Mutating a nanobody against a Micromonosporaceae anti-sigma factor antagonist

The target is an anti-sigma factor antagonist from Micromonosporaceae.

Target sequence: MRIVRLDDGPVTRLQLAGELDLDTGDEFEEQVARVLGDRPGELIVDLGAVTFCDSSGIDVLLAAWETAAKARVGFRVTRATGIVLRSLTVTGVHDLLSGSDREPADGRA

Starting nanobody: QLQLVESGGGLVQAGGSMRLSCAASRNIVTYDLGWHRQAPGKQRELVAKIELQDTYYADSVKGRFTISRDNTKNTVYLQMNSLKVEDTAVYYCAAEKIFRGEEYWGQGTQVTVSS

The predicted pose of the binder on its target:
Amino acid sequence: MRIVRLDDGPVTRLQLAGELDLDTGDEFEEQVARVLGDRPGELIVDLGAVTFCDSSGIDVLLAAWETAAKARVGFRVTRATGIVLRSLTVTGVHDLLSGSDREPADGRA
Amino acid sequence: QLQLVESGGGLVQAGGSMRLSCAASRNIVTYDLGWHRQAPGKQRELVAKIELQDTYYADSVKGRFTISRDNTKNTVYLQMNSLKVEDTAVYYCAAEKIFRGEEYWGQGTQVTVSS
């Protein structure tokens, strides 16, 4: 797996490429921990170049979402396509992780 | 598997200072890190912890103890100043993986504060 970090003001983007699974989850978790330690306003996880995501990969994305919430950092995934989008959709987590079922602008409970 | 090895313990007089070190066998960036202690006849208690960039201290050590980490050396420190006899305990390094909840403990190092 390759991970590229891009910082744009209060927004940090992690661009992932390759497979997100049990073997690669540790590298992703390390990058998330480094980003959250910097306390950005939002972390965007870009899945546009991710070609495979199994149940371990989904668990890691959910853990990142929960950890970001605890750190008061906005979190969303973007650009999931193909089998990865299908995996996130059939497991029921895509709307949660992408922020499409939540309006973040007002900071409501 | 993460292995933790404490060092720096020993005998010190009250009012003295001591620094404990905890060397980790792997990268510690993805771990919440802490120091716990167990005095004779007492339950193990949290002394200090680091979660991401936030630090927390037990009331009994606040202002006297400082937890820190060096991610490049995979090491956690506990600087203990103004030591008191009641600080006498076995001190344990602990790590909890942020994303999966796995917890790891060192074997402990004895700190003895004499009056």
């Amino acid at each position: 797996m390759r991970i590229v970090r891009l910082d744009d003001g209060p927004v940090t983007r992690l661009q992932l490429a390759g497979e997100l699974d049990l073997d690669t989850g540790d590298e992703f978790e390390e990058q998330v921990a480094r980003v959250l330690g910097d306390r950005p306003g939002e972390l965007i996880v870009d899945l546009g170049a991710v070609t495979f995501c199994d149940s371990s990969g989904i668990d890691v994305l959910l853990a990142a979402w929960e950890t970001a919430a605890k750190a008061r950092v906005g979190f969303r995934v973007t650009r999931a396509t193909g089998i990865v989008l299908r995996s996130l959709t059939v497991t029921g987590v895509h709307d949660l992780l992408s922020g499409s079922d939540r309006e973040p602008a007002d900071g409501r409970a | 598997q993460l292995q933790l090895v404490e060092s720096g313990g020993g005998l010190v007089q009250a009012g003295g200072s001591m620094r404990l070190s905890c060397a980790a066998s792997r990268n510690i960036v993805t771990y919440d890190l802490g120091w716990h202690r167990q005095a004779p006849g007492k339950q193990r208690e949290l002394v200090a912890k680091i979660e991401l960039q936030d630090t927390y201290y037990a009331d009994s050590v606040k202002g006297r103890f400082t937890i820190s980490r060096d991610n490049t050396k995979n090491t956690v420190y506990l600087q203990m100043n103004s030591l008191k006899v009641e600080d006498t305990a076995v001190y344990y390094c602990a790590a909890e993986k942020i994303f999966r909840g796995e917890e790891y403990w060192g074997q402990g190092t004895q700190v003895t504060v004499s009056s």

Every structure here, and every gain, loss or neutral effect, is a computational estimate rather than a measurement.

The first step, Q53W/F99Y on the nanobody, ranks lower than the starting design, which stays the parent. In the parent, Q53 of CDR2 rests against target G37, and F99 of CDR3 nestles among the target's helical residues E29, V32, A33, A63, A64 and T67. The variant cannot be placed reliably, so either the bulky indole or the added hydroxyl could be responsible.

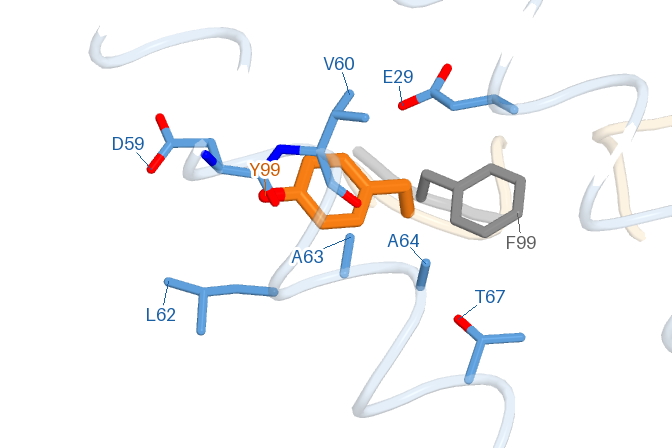
F99Y laid onto the parent's pose near target E29, A63, A64 and T67, with the old side chain gray, the new one orange and target residues blue. The close-ups each come from a single predicted structure, whose polar contacts are dashed; the text counts only contacts that most of the models share.

D54I, in CDR2, is predicted to impair binding. The aspartate forms a salt bridge with R39 in a target loop, and isoleucine has no charge to offer that arginine. Losing the pair plausibly explains why no dependable complex emerges.

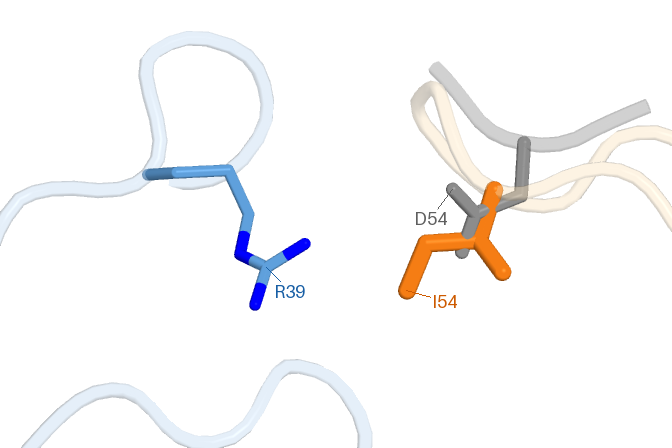
D54I beside target R39.

D32N, in CDR1, leaves the ranking essentially unchanged and is not kept. Neither side chain contacts the target consistently. Binder R100 gains a salt bridge to target D26, with no evident benefit.

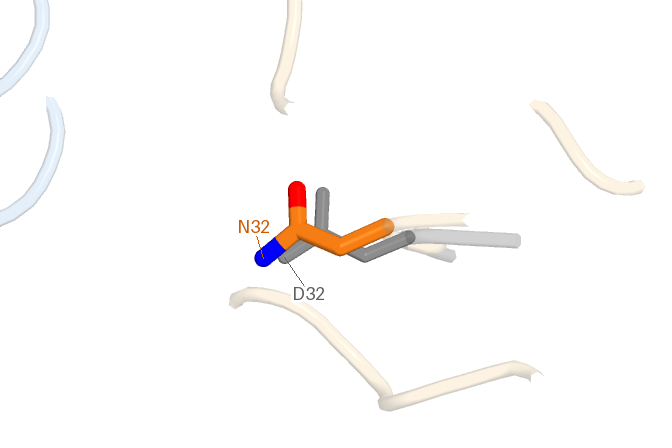
D32N, with no target residue near enough to draw.

With N27Q/L52Y, predicted affinity falls. In the parent, N27 of CDR1 hydrogen bonds to target E30, while L52 of CDR2 just brushes target A33, L36 and A71. Both side chains grow, but the variant's position on the target is uncertain, and this step cannot separate their effects.

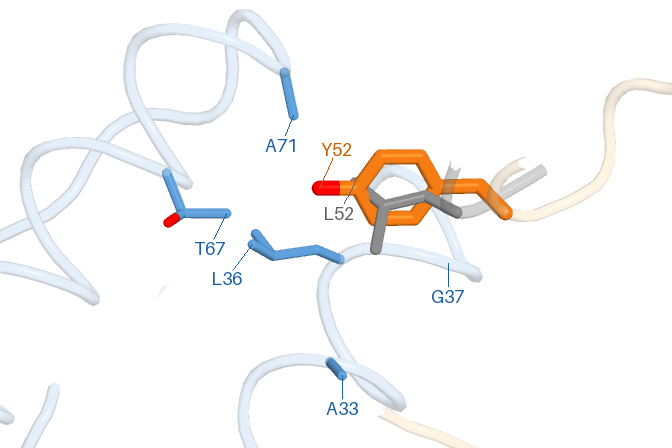
L52Y near target A33, L36, G37, T67 and A71.

L52Y/Q53S ranks lower than the parent. The shorter serine may give up the glutamine's contact with target G37, though the model is too uncertain to show it. The tyrosine, shared with the previous step, is the common suspect.

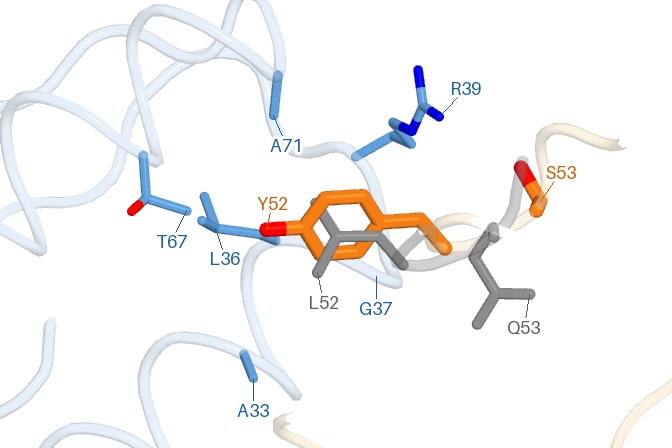
L52Y/Q53S with target A33, L36, G37 and R39.

L52Y alone is predicted to be damaging. The leucine's light contact again gives way to an unsettled complex, so the tyrosine is enough to cause a loss. Target A33, L36 and A71 are nonpolar, and either the ring's size or its hydroxyl might suit them poorly.

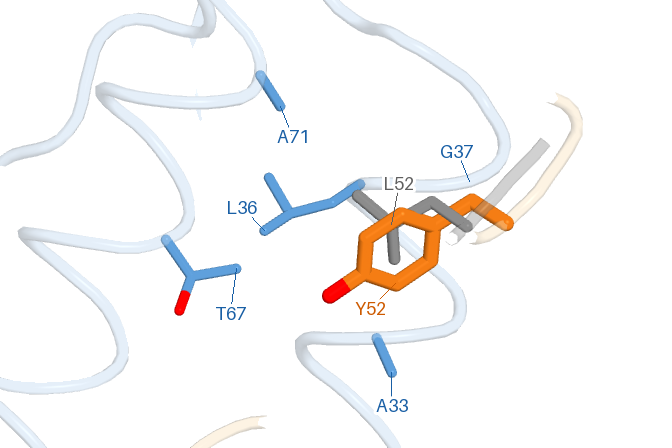
L52Y laid onto the parent's pose, near target A33, L36, G37 and A71.

K97H, in CDR3, ranks far higher and becomes the parent. The lysine makes salt bridges with target D26 and E29, whereas the histidine only grazes E29. Meanwhile binder R100, already paired with target E29, picks up D26 as well. One reading is that two long cations crowd the same acidic patch, and a compact, mostly neutral ring lets the arginine settle. A salt bridge in a model is not necessarily a net gain.

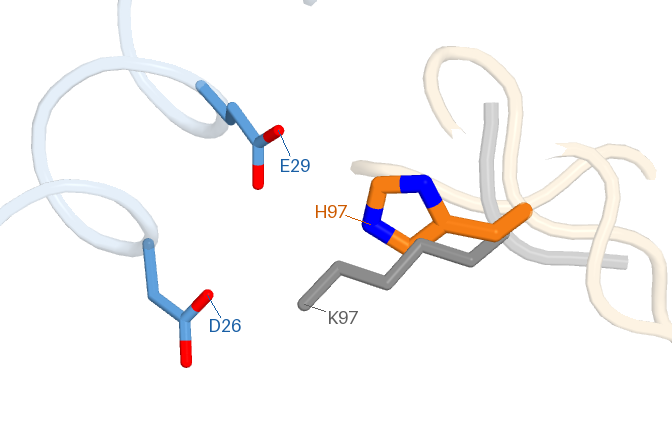
K97H beside target D26 and E29.

Predicted affinity falls sharply with F99V. The phenyl ring spans the target surface from V32 and A33 across to A63, A64 and T67. Valine is hydrophobic too, but probably too short to fill that space, and the variant finds no convincing pose.

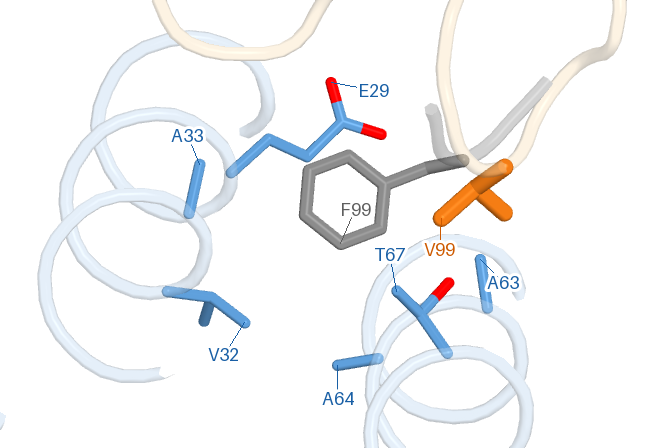
F99V superposed on the parent's pose, among target E29, V32, A33, A63, A64 and T67.

N27R is predicted to be tolerated, with no real gain, so the parent keeps N27. The hydrogen bond to target E30 becomes a salt bridge with some packing, but the arginine also lies near target R34. Attraction and repulsion may roughly cancel.

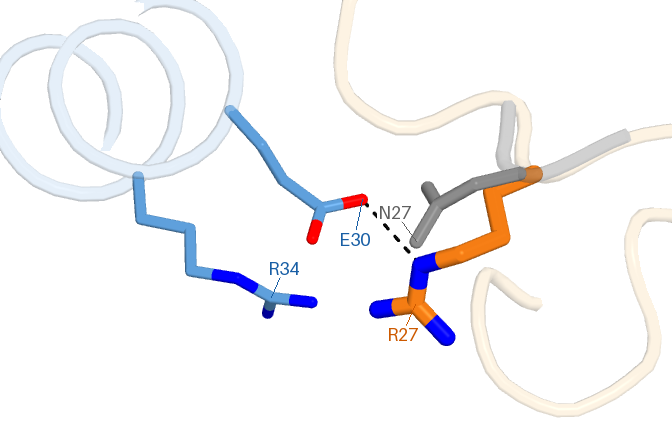
N27R with target E30 and R34.

L52F/Y56D is predicted to boost binding, and both CDR2 mutations are carried forward. In the parent, L52 leans on target L36; the phenylalanine covers A33 and G37 as well. Binder position 56 makes no lasting contact before or after, so the ring is the likelier contributor, although it is not tested alone. The contrast with L52Y, made on an earlier parent, suggests that the trouble there is the hydroxyl rather than size.

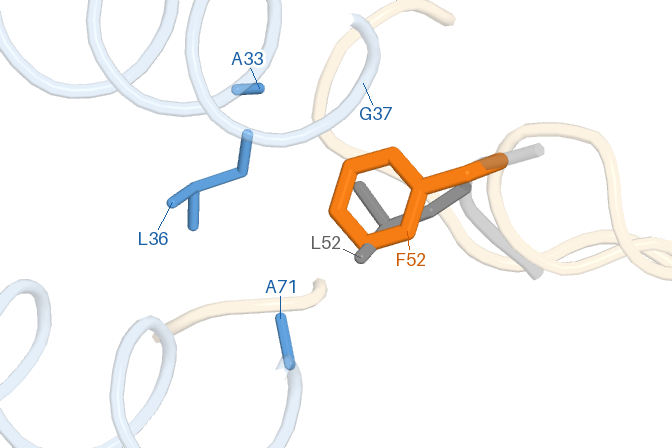
L52F with target A33, L36, G37 and A71.

T30Q/R100P ranks far lower. In the parent, T30 of CDR1 sits against target E29 and E30, and R100 bridges to target D26 and E29. Proline removes that charge and constrains the CDR3 backbone, while glutamine may be too long for the threonine's place. Without a trustworthy model of the complex, the loss cannot be apportioned.

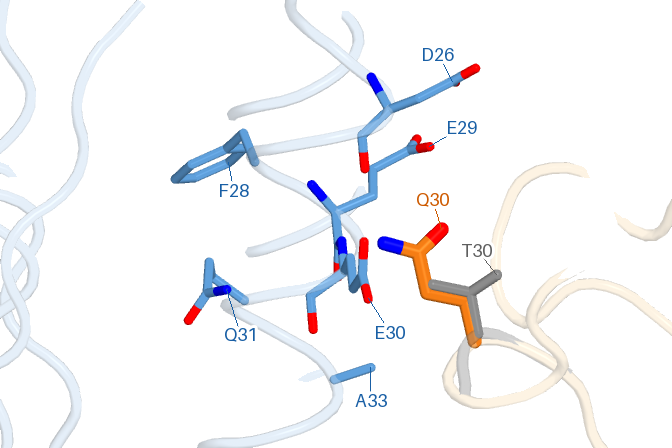
T30Q laid onto the parent's pose, near target D26, E29, E30 and A33.

H97K/E103T is predicted to diminish binding greatly. The restored lysine turns a glancing contact with target E29 into a salt bridge, and CDR3 position 103 has no stable contact in either form. An indirect effect of the threonine is possible, but the result agrees with the earlier preference for histidine over lysine.

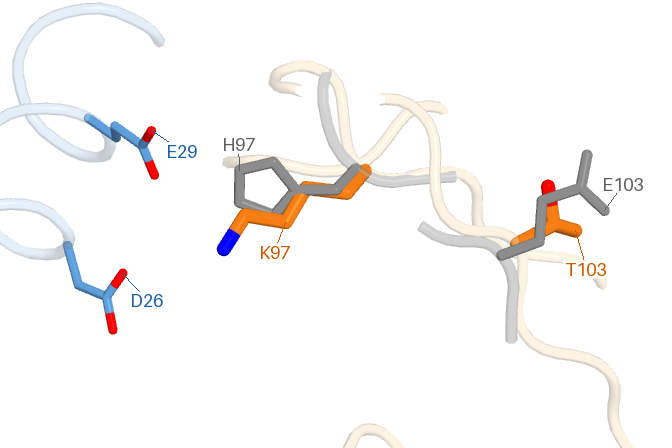
H97K/E103T with target D26 and E29.

F99Y on its own is predicted to be severely damaging. Tyrosine keeps much of the phenylalanine's packing and hydrogen bonds to the backbone of target E29 and A33, but no longer lies against A64. Elsewhere, binder Q53 gains a hydrogen bond to the backbone of target G37, and binder R100 loses target D26. The new bonds apparently fail to repay the cost of fitting a polar group into a snug, largely nonpolar site.

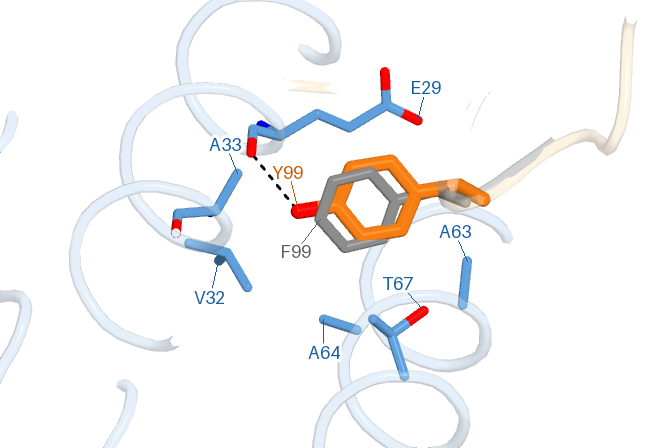
F99Y among target E29, V32, A33, A63, A64 and T67.

With N27Q/F99Q, predicted affinity falls steeply. The mutations lengthen the side chain that bonds to target E30 and replace the well-packed phenyl ring with a flexible amide, leaving no well-defined complex. Given the other results at binder position 99, the missing ring is the likelier cause, though N27Q may contribute.

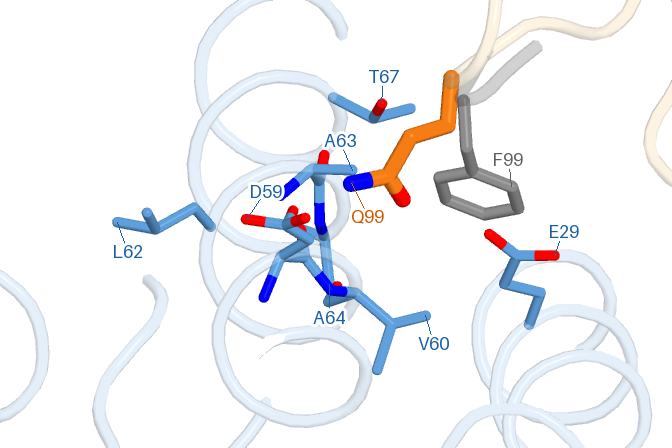
F99Q superposed on the parent's pose, near target E29, A63, A64 and T67.

D32Y/H97Y is predicted to improve binding, and this variant becomes the parent. Binder Y97 both lies against target E29 and hydrogen bonds to it, where histidine hardly reaches, and binder Y32 now skims target T67. Binder Q53 also gains a hydrogen bond to the backbone of target G37, while binder T30 comes away from E29. Engaging the glutamate without a positive charge is an attractive explanation, but the two tyrosines arrive together and the gain belongs to the pair.

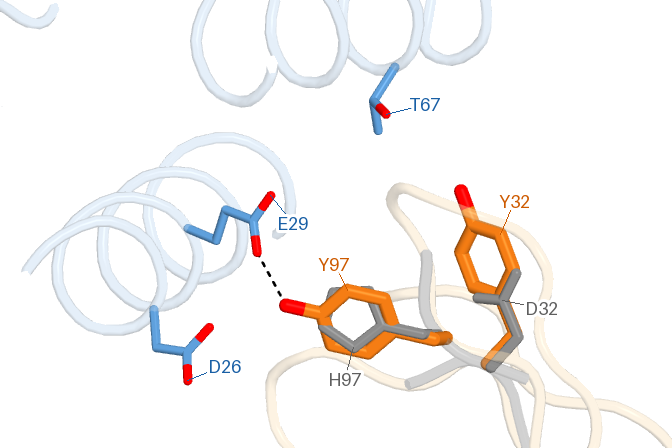
D32Y/H97Y with target D26, E29 and T67.

F52L/Q53G ranks lower. Leucine keeps target L36 but gives up A33 and G37. Glycine loses the glutamine's hydrogen bond to the G37 backbone and bonds through its own backbone to target R39. Reduced packing and a more flexible CDR2 could each play a part.

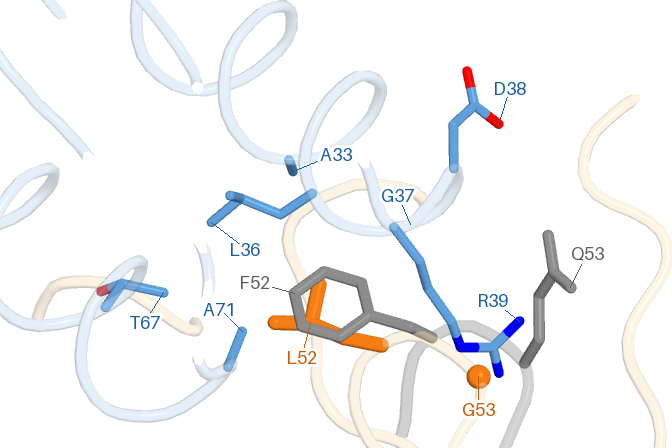
F52L/Q53G near target A33, L36, G37 and R39.

F52L/R100K is predicted to impair binding severely. Leucine again retreats to target L36, although binder Q53 gains packing against target G37. The lysine makes no persistent contact, so the arginine's salt bridge to target E29 is gone. Since this drop exceeds that of the other F52L pair, arginine's reach and broad guanidinium group probably matter beyond charge alone.

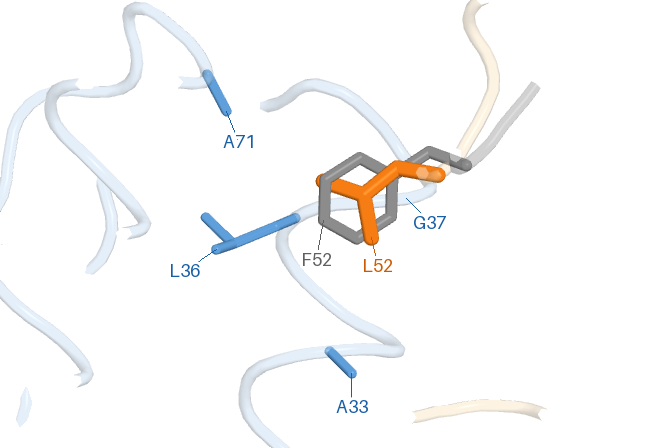
F52L with target A33, L36, G37 and A71.

Y97R ranks far lower, and the parent stands. Arginine trades the tyrosine's packing and hydrogen bond at target E29 for salt bridges with D26 and E29, just as the starting lysine has. The contacts look favorable and do not explain the loss, but the pattern fits a position that disfavors long cations, perhaps because binder R100 already serves that patch.

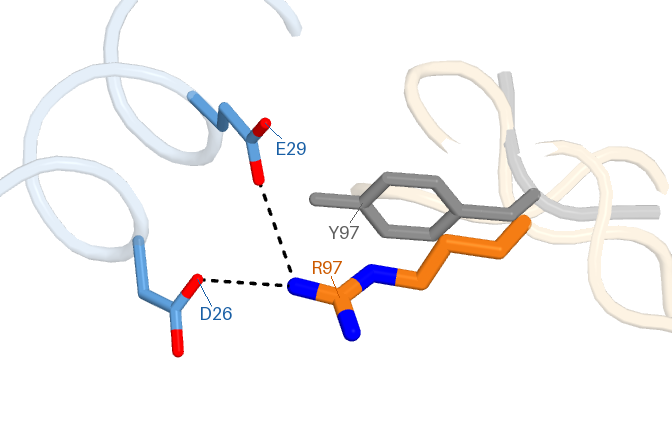
Y97R beside target D26 and E29.

The best design overall carries D32Y/L52F/Y56D/K97Y, with position 97 reached by way of histidine. It ranks far higher than the start, and its interface is predicted with confidence.

Final nanobody: QLQLVESGGGLVQAGGSMRLSCAASRNIVTYYLGWHRQAPGKQRELVAKIEFQDTDYADSVKGRFTISRDNTKNTVYLQMNSLKVEDTAVYYCAAEYIFRGEEYWGQGTQVTVSS

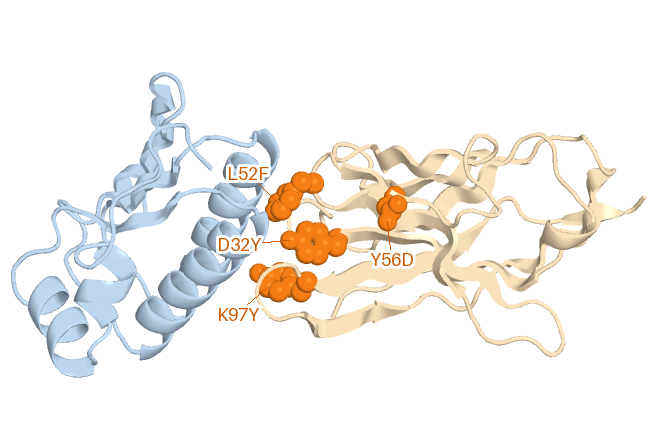
The whole final complex, with the target pale blue, the binder pale orange and the side chains that differ from the start as orange spheres.

Against this target, the predictions favor nonpolar aromatic rings on the hydrophobic parts of the helices. Binder F99 is the centerpiece, set among target E29, V32, A33, A63, A64 and T67, with its neighbor I98 also resting on T67. Phenylalanine appears to suit binder position 52 as well, where it covers target A33, L36 and G37, though that evidence comes from paired mutations.

Around those rings, the models favor specific polar partners. Target E29 is best served by an arginine at binder position 100 and a neutral ring at 97, tyrosine in the best design. At the other edge, binder D54 pairs with target R39, and binder Q53 bonds to the backbone of target G37. In CDR1, V29 lies against target A33 and R34, and T30 against target E30. Binder Y32 and D56 make little or no contact, and their separate worth is unknown.

The predictions argue against tyrosine at binder positions 52 and 99, a small or polar residue at 99, loss of the acid at 54, and probably any trade of R100 for lysine or proline. They also argue against lysine or arginine at 97, however inviting the target's nearby acids look.